# Tuning an antibody against a Paenibacillus DUF1080 protein

The target is a DUF1080 domain-containing protein from an unclassified Paenibacillus, possibly a single domain of it. The site is mostly a surface of strands, mixing charged and hydrophobic side chains, with a few loop residues.

Target sequence: MKADSFDSGGYAGIGLDARYQDANNYYNFQYYKLTGQLKIQKKAGGVLTTLSSKNYAWTTGTWYTMKAVVNGSNLEFWVNGNLELTASDSSISSGQIGLNAHRSSAKFDDVVVQ

Starting antibody Fv: VH: QVQLVQSGAEVKKPGSSVKVSCKASGYDINNYALHWVRQAPGQGLEWMGWIVYFSGRTQYNEKFKGRVTITADKSTSTAYMELSSLRSEDTAVYYCARLNYLGGYWGQGTTVTVSS VL: DIQMTQSPSSLSASVGDRVTITCKASQNILTLVAWYQQKPGKAPKSLISSANKLQSGVPSRFSGSGSGTDFTLTISSLQPEDFATYFCQQNYAREKTFGQGTKVEIK

The two are predicted to dock like this:
Amino acid sequence: MKADSFDSGGYAGIGLDARYQDANNYYNFQYYKLTGQLKIQKKAGGVLTTLSSKNYAWTTGTWYTMKAVVNGSNLEFWVNGNLELTASDSSISSGQIGLNAHRSSAKFDDVVVQ
Amino acid sequence: QVQLVQSGAEVKKPGSSVKVSCKASGYDINNYALHWVRQAPGQGLEWMGWIVYFSGRTQYNEKFKGRVTITADKSTSTAYMELSSLRSEDTAVYYCARLNYLGGYWGQGTTVTVSS
Amino acid sequence: DIQMTQSPSSLSASVGDRVTITCKASQNILTLVAWYQQKPGKAPKSLISSANKLQSGVPSRFSGSGSGTDFTLTISSLQPEDFATYFCQQNYAREKTFGQGTKVEIK
């Protein structure tokens, strides 16, 4: 089975939501400018949990492609064609995809769901 | 420091299979894919596929039409590339590599010679 | 697949010469190109990442430039140890592809 995934490009402080059910239940794949980190997070029953994180050398004003792989319990965060984070979680089984930007000037191009 | 150490050279007959190993150390392998790349004598670099250590998920170059199988053993930090139905044109040096935005780290290479 | 077309395929140069090698991608790959040096019987060695980021321990005579589809590796003053084959690699896709290589030979 092919995993749900999508690519996006934009400035620092952007991310992807996957298996989005409502504001209290989703997966999030995001760069956080304040910490300088990529994170895979879940919000399950309204409780936010970081599943995986790493420091990432992000350059402001540069286009990045992001891909979230969500396949069963397998979670992968790919940035610019390279795997950056993995996690395993079964809390959220289905839902929609979304684009998440908590920063102005974020631009998205070529959103693909596979 | 990142190290990728490969198994030794092999001589194989046409129609057989070869399995090359690559042991990783010096980094958290779970957050990286490992790539396999080969180089025939006097030729350029040819990408064969990648594996995600954490999940075992793979992607292969279609040129190999199911002849390549890439696997990993997380407990030993070792990846494997198996190429089946060997032909003389499969004679090459086979590399494992960690390729990311910070640069590439390459194994020392494994020479595979296919001759009758 | 993203094709990487490298030029020239070979060149002859003398110690002290300025050498320029180009790589053209079949689509926009932002700045996501790496350059490698390879000597006979050795694995590729990283020189440049992200088009222009010099790798640790690489001499400053090496530099890279470009964005979009056109990329350049420059050696400002060729040294005897620089006679090798050079490859570009795209880092845009998960399926990695390489230029065919440029052999730099002594004149």

All structures are predicted, and every outcome comes from comparing modelled interfaces rather than from measurement. Numbering is sequential along each chain. Antibody residues are marked VH or VL, and unmarked residues belong to the target. Each round is compared with the parent sequence, the best design so far.

## Round 1

Q: VH Asn31 rests against Leu85 and hydrogen-bonds to the backbone and side chain of Thr86. What follows from changing VH Asn31 to Ser?

A: The design ranks lower, and its placement is uncertain. Serine may be too short to make the same bonds.

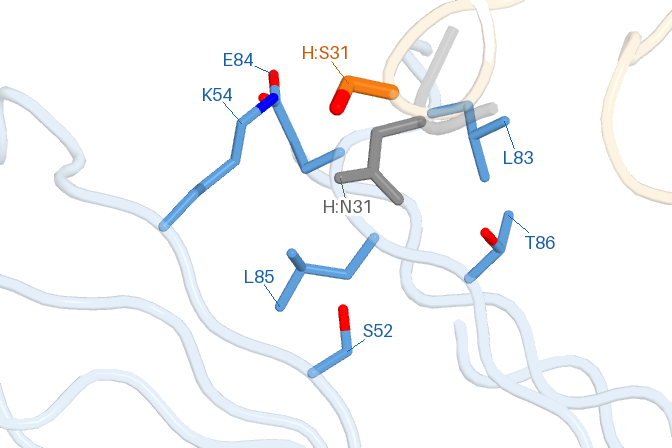
VH Asn31 to Ser, overlaid on the parent pose near Leu85 and Thr86, with the old side chain gray, the new one orange and target residues blue. The close-ups each come from a single predicted structure, whose polar contacts are dashed; the text goes by what most predictions agree on, which may be fewer bonds.

## Round 2

Q: VH Arg57 forms a salt bridge with Glu76, while VL Asn91 grazes Asn80, Gly81 and Asn82. How do VH Arg57 to Tyr and VL Asn91 to Tyr fare together?

A: They rank far lower, with no reliable pose. Tyrosine cannot supply the salt bridge, a plausible cost, but either change could be responsible.

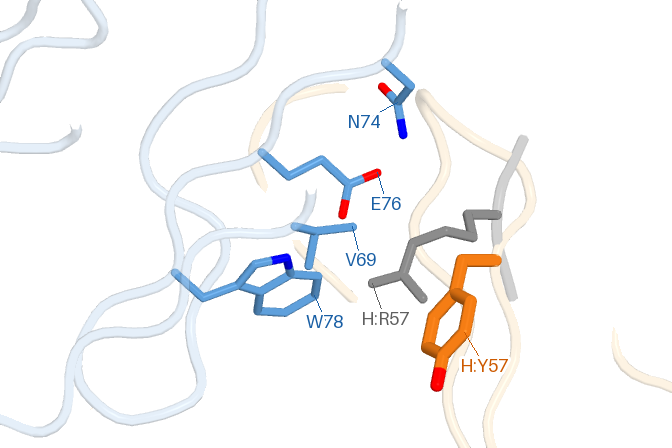
VH Arg57 to Tyr beside Val69, Glu76 and Trp78.

## Round 3

Q: VH Tyr32 lightly touches Lys54 and Leu83, and VL Leu30 lies against Trp63. What about VH Tyr32 to Trp with VL Leu30 to Ile?

A: This pair ranks far lower. No dependable arrangement emerges, so contacts cannot show whether the larger ring or the altered branching is to blame.

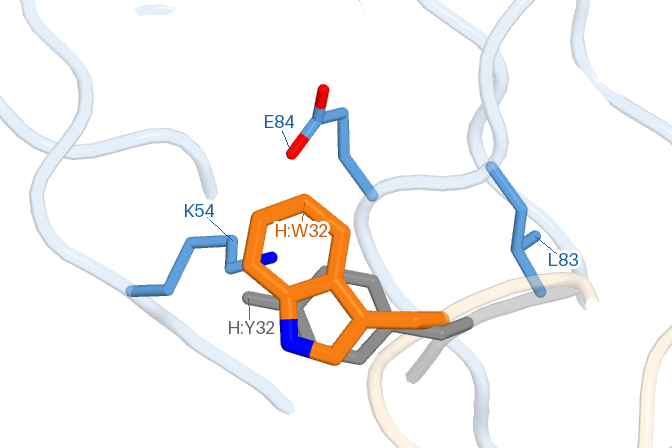
VH Tyr32 to Trp, overlaid on the parent pose near Lys54, Leu83 and Glu84.

## Round 4

Q: VL Arg94 sits against Trp78, Gly81 and the positively charged Lys67. What does VL Arg94 to Glu do?

A: The variant ranks higher and becomes the parent sequence. Glutamate keeps those contacts and forms a salt bridge with Lys67, probably replacing repulsion with attraction. Elsewhere, VL Tyr92 loses its backbone hydrogen bond with Gly81, and VH Arg57 now lies near the like charge of Lys67.

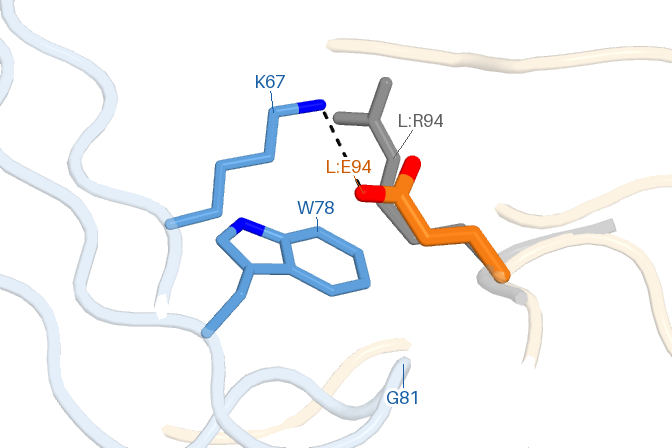
VL Arg94 to Glu with Lys67, Trp78 and Gly81.

## Round 5

Q: VH Val52 nestles among Glu76, Trp78 and Leu83. How does VH Val52 to Met compare?

A: It ranks far lower, and the antibody cannot be placed with confidence. Methionine is also hydrophobic but longer, which suggests that space here is limited.

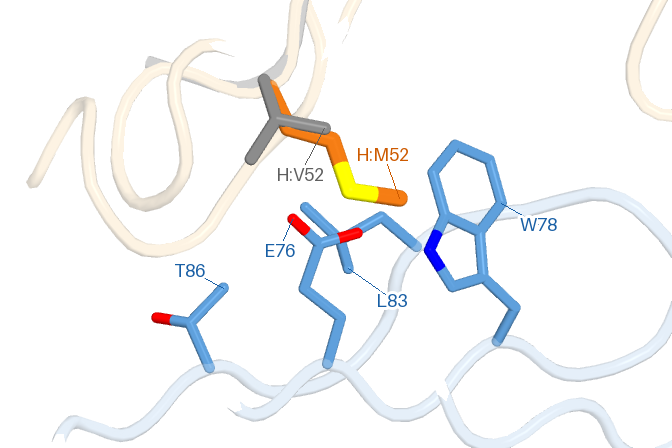
VH Val52 to Met, overlaid on the parent pose near Glu76, Trp78 and Leu83.

## Round 6

Q: VL Tyr92 now only brushes Thr65 and Gly81. What is the effect of VL Tyr92 to His?

A: The ranking is about level, and the parent sequence stays. Histidine skims Asn80 and Gly81, so neither ring seems to contribute much.

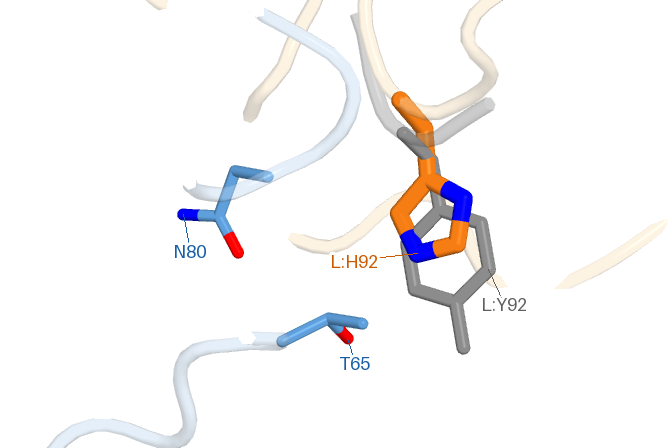
VL Tyr92 to His near Thr65 and Asn80.

## Round 7

Q: VH Tyr101 leans on Tyr56 and Glu84 and hydrogen-bonds to the Ala57 backbone, while VL Tyr92 grazes Thr65 and Gly81. What comes of VH Tyr101 to Phe with VL Tyr92 to Asn?

A: The combination ranks lower. Phenylalanine keeps the packing but lacks the hydroxyl that bonds to Ala57, and asparagine just reaches Asn80 and Gly81. The lost bond may matter, though this round cannot separate the changes.

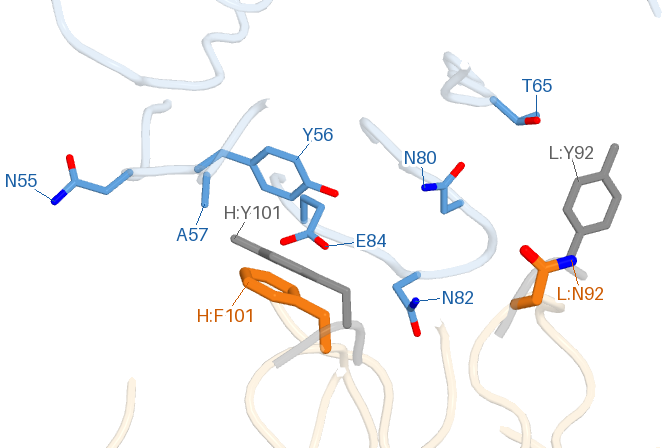
VH Tyr101 to Phe and VL Tyr92 to Asn with Tyr56, Ala57, Asn80 and Glu84.

## Round 8

Q: VH Ala33 lightly meets Trp78 and Leu83, both of which VH Val52 contacts along with Glu76. Where do VH Ala33 to Trp and VH Val52 to Lys leave the design?

A: It ranks far lower, without a trustworthy pose. Both changes add bulk over the same patch, so crowding by either is plausible.

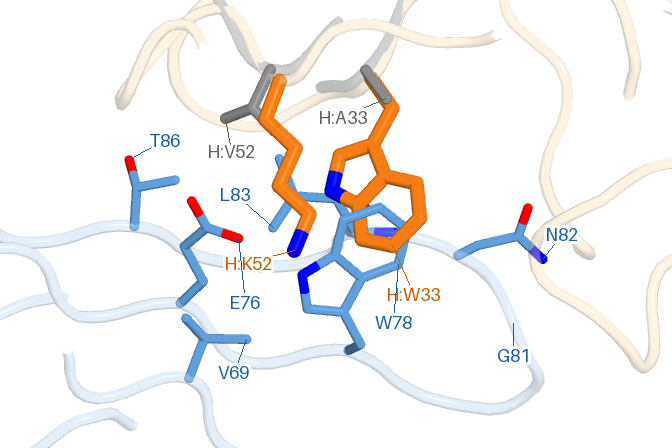
VH Val52 to Lys and VH Ala33 to Trp, overlaid on the parent pose near Glu76, Trp78 and Leu83.

## Round 9

Q: VH Val52 contacts Glu76, Trp78 and Leu83, and VL Leu30 starts out against Trp63. What happens with VH Val52 to Tyr plus VL Leu30 to Ile?

A: The result ranks far lower, and its pose is unresolved. Tyrosine may overfill valine's space, but the isoleucine, also present in round 3, could contribute.

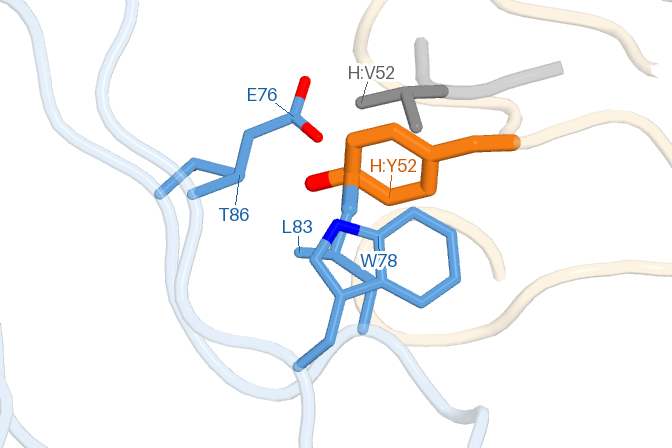
VH Val52 to Tyr among Glu76, Trp78 and Leu83.

## Round 10

Q: VH Tyr32 brushes Lys54 and Leu83, and VH Ser55 hydrogen-bonds to Glu76. How does the design respond to VH Tyr32 to Gln and VH Ser55 to Gly?

A: It ranks lower. Glutamine keeps the same faint contacts, while glycine loses the Glu76 bond and only grazes Asn74. That loss is a likely contributor, though it is not isolated.

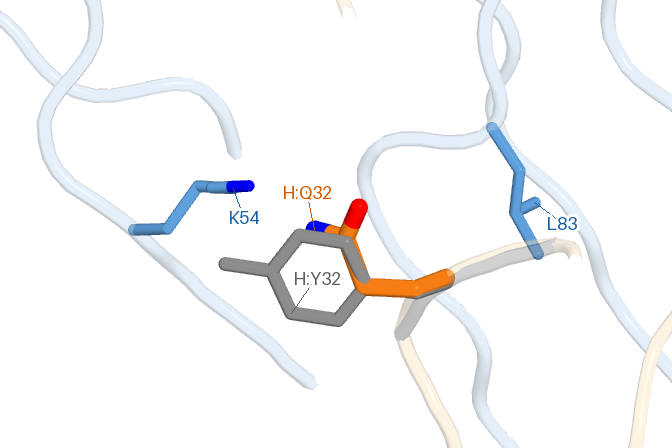
VH Tyr32 to Gln beside Lys54 and Leu83.

## Round 11

Q: VH Arg57 pairs with Glu76, rests on Val69 and lies near Lys67. What does VH Arg57 to Lys bring?

A: Lysine ranks far lower. The salt bridge survives, but the Val69 contact goes and VH Val52 no longer meets Glu76. Charge alone seems insufficient, and arginine's broad, flat tip may support the local packing.

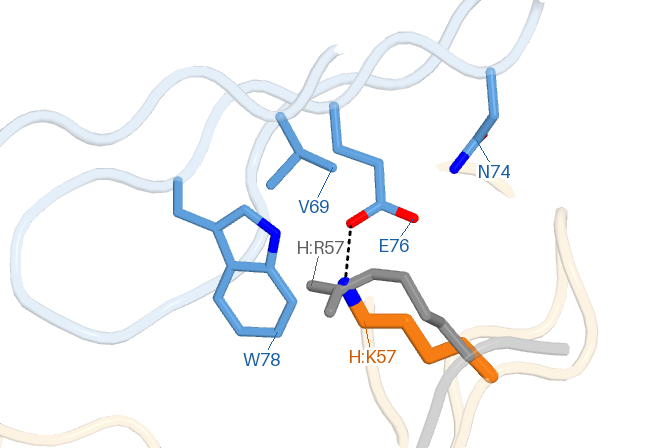
VH Arg57 to Lys with Val69, Glu76 and Trp78.

## Round 12

Q: VH Tyr101 contacts Tyr56 and Glu84 and bonds to the Ala57 backbone. How does VH Tyr101 to Phe fare alone?

A: It ranks lower. Phenylalanine holds no consistent target contact, although VL Tyr92 settles against Thr65. A polar tip probably helps anchor this position.

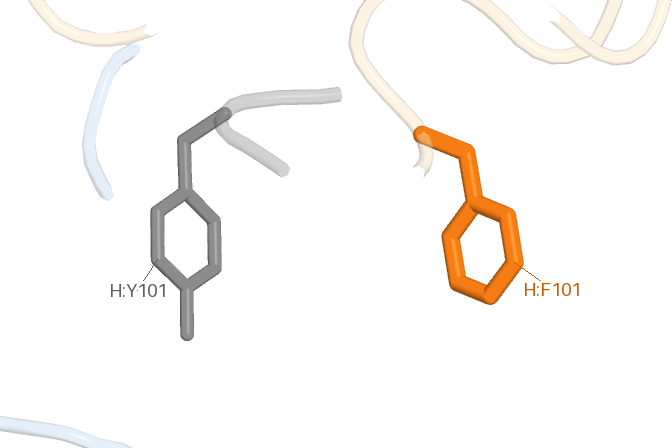
VH Tyr101 to Phe, with the parent overlaid on the new pose and no target residue close enough to draw.

## Round 13

Q: VH Ala33 makes only slight contact with Trp78 and Leu83. What results from VH Ala33 to Gly?

A: Glycine ranks lower and brushes only Leu83. Contacts appear elsewhere, including a hydrogen bond from VH Tyr32 to Lys54, but VH Val52 leaves Glu76 and Trp78, and VH Ser55 loses its Glu76 bond. Alanine's methyl group may help keep its neighbours seated.

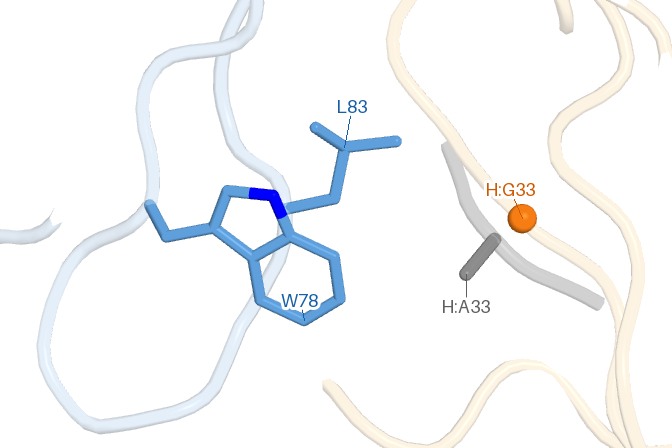
VH Ala33 to Gly near Trp78 and Leu83.

## Round 14

Q: VH Tyr101 touches Tyr56, Ala57 and Glu84, while VL Tyr92 skims Thr65 and Gly81. What about VH Tyr101 to Arg with VL Tyr92 to Thr?

A: The pair ranks higher, and both changes join the parent sequence. Arginine gives up the Ala57 bond but keeps the packing and forms a salt bridge with Glu84, despite nearby Lys54. With threonine, the backbone hydrogen bond to Gly81 returns. Either gain, or both, could explain the result.

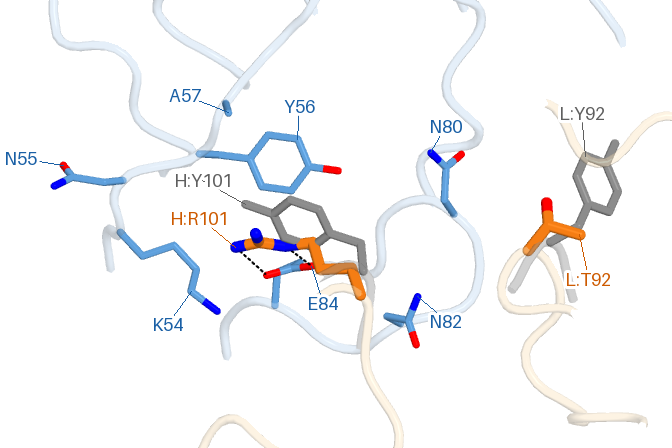
VH Tyr101 to Arg and VL Tyr92 to Thr with Lys54, Tyr56, Asn80 and Glu84.

## Round 15

Q: VH Phe54 lies across Thr86, Ala87 and Ser88. How does VH Phe54 to Leu compare?

A: Leucine ranks higher and is kept. It still covers Thr86 and Ala87. VH Asn31 trades its Thr86 bonds for packing and a backbone hydrogen bond with Lys54, VH Ala33 settles onto Leu83, and VH Val52 leaves Trp78. The smaller side chain may let the neighbouring loops sit more favorably.

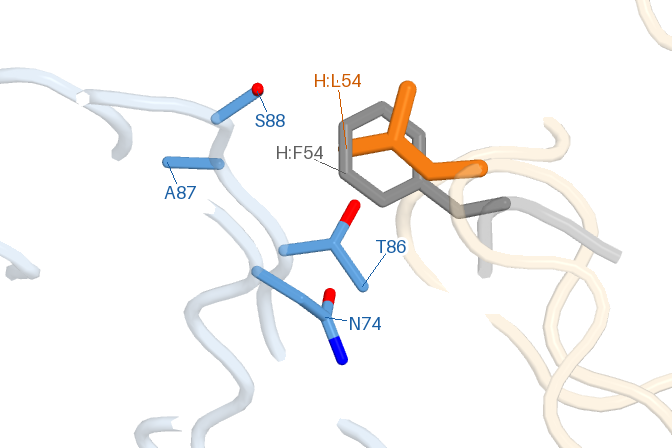
VH Phe54 to Leu beside Thr86, Ala87 and Ser88.

## The resulting design

The best design carries VH Phe54 to Leu, VH Tyr101 to Arg, VL Tyr92 to Thr and VL Arg94 to Glu. It ranks far higher than the start, and its interface is predicted with moderate confidence.

Final sequence: VH: QVQLVQSGAEVKKPGSSVKVSCKASGYDINNYALHWVRQAPGQGLEWMGWIVYLSGRTQYNEKFKGRVTITADKSTSTAYMELSSLRSEDTAVYYCARLNRLGGYWGQGTTVTVSS VL: DIQMTQSPSSLSASVGDRVTITCKASQNILTLVAWYQQKPGKAPKSLISSANKLQSGVPSRFSGSGSGTDFTLTISSLQPEDFATYFCQQNTAEEKTFGQGTKVEIK

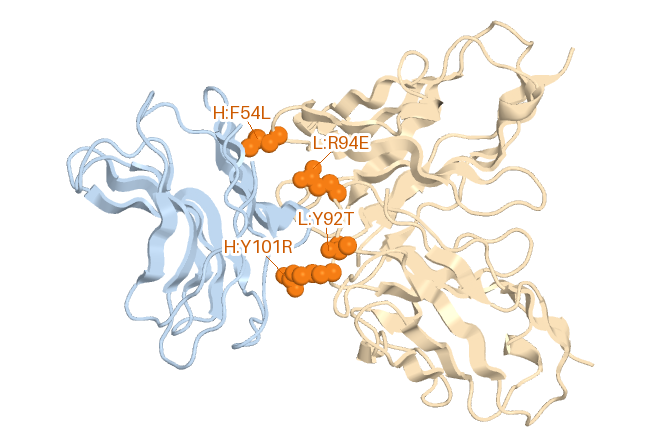
The final complex, with the target pale blue, the antibody pale orange and changed side chains as orange spheres.

## What this target wants

The predictions favor complementary charges: VL Glu94 opposite Lys67, VH Arg57 opposite Glu76, and VH Arg101 opposite Glu84, the last tested only alongside VL Thr92.

Around Trp78 and Leu83, they favor compact VH Ala33 and VH Val52 beside the unchanged VH Trp50, while VH Leu54 is preferred to phenylalanine over Thr86 and Ala87. Hydrogen bonds complete the modelled interface: VH Asn30 to Thr86, VH Asn31 to Lys54, VH Ser55 to Glu76, and VL Asn91, VL Thr92 and VL Lys96 to the Gly81–Asn82 segment.

The predictions argue against enlarging VH Val52, trimming VH Asn31 or VH Ala33, replacing VH Arg57 even with lysine, and placing a positive charge at VL position 94 or a nonpolar ring at VH position 101.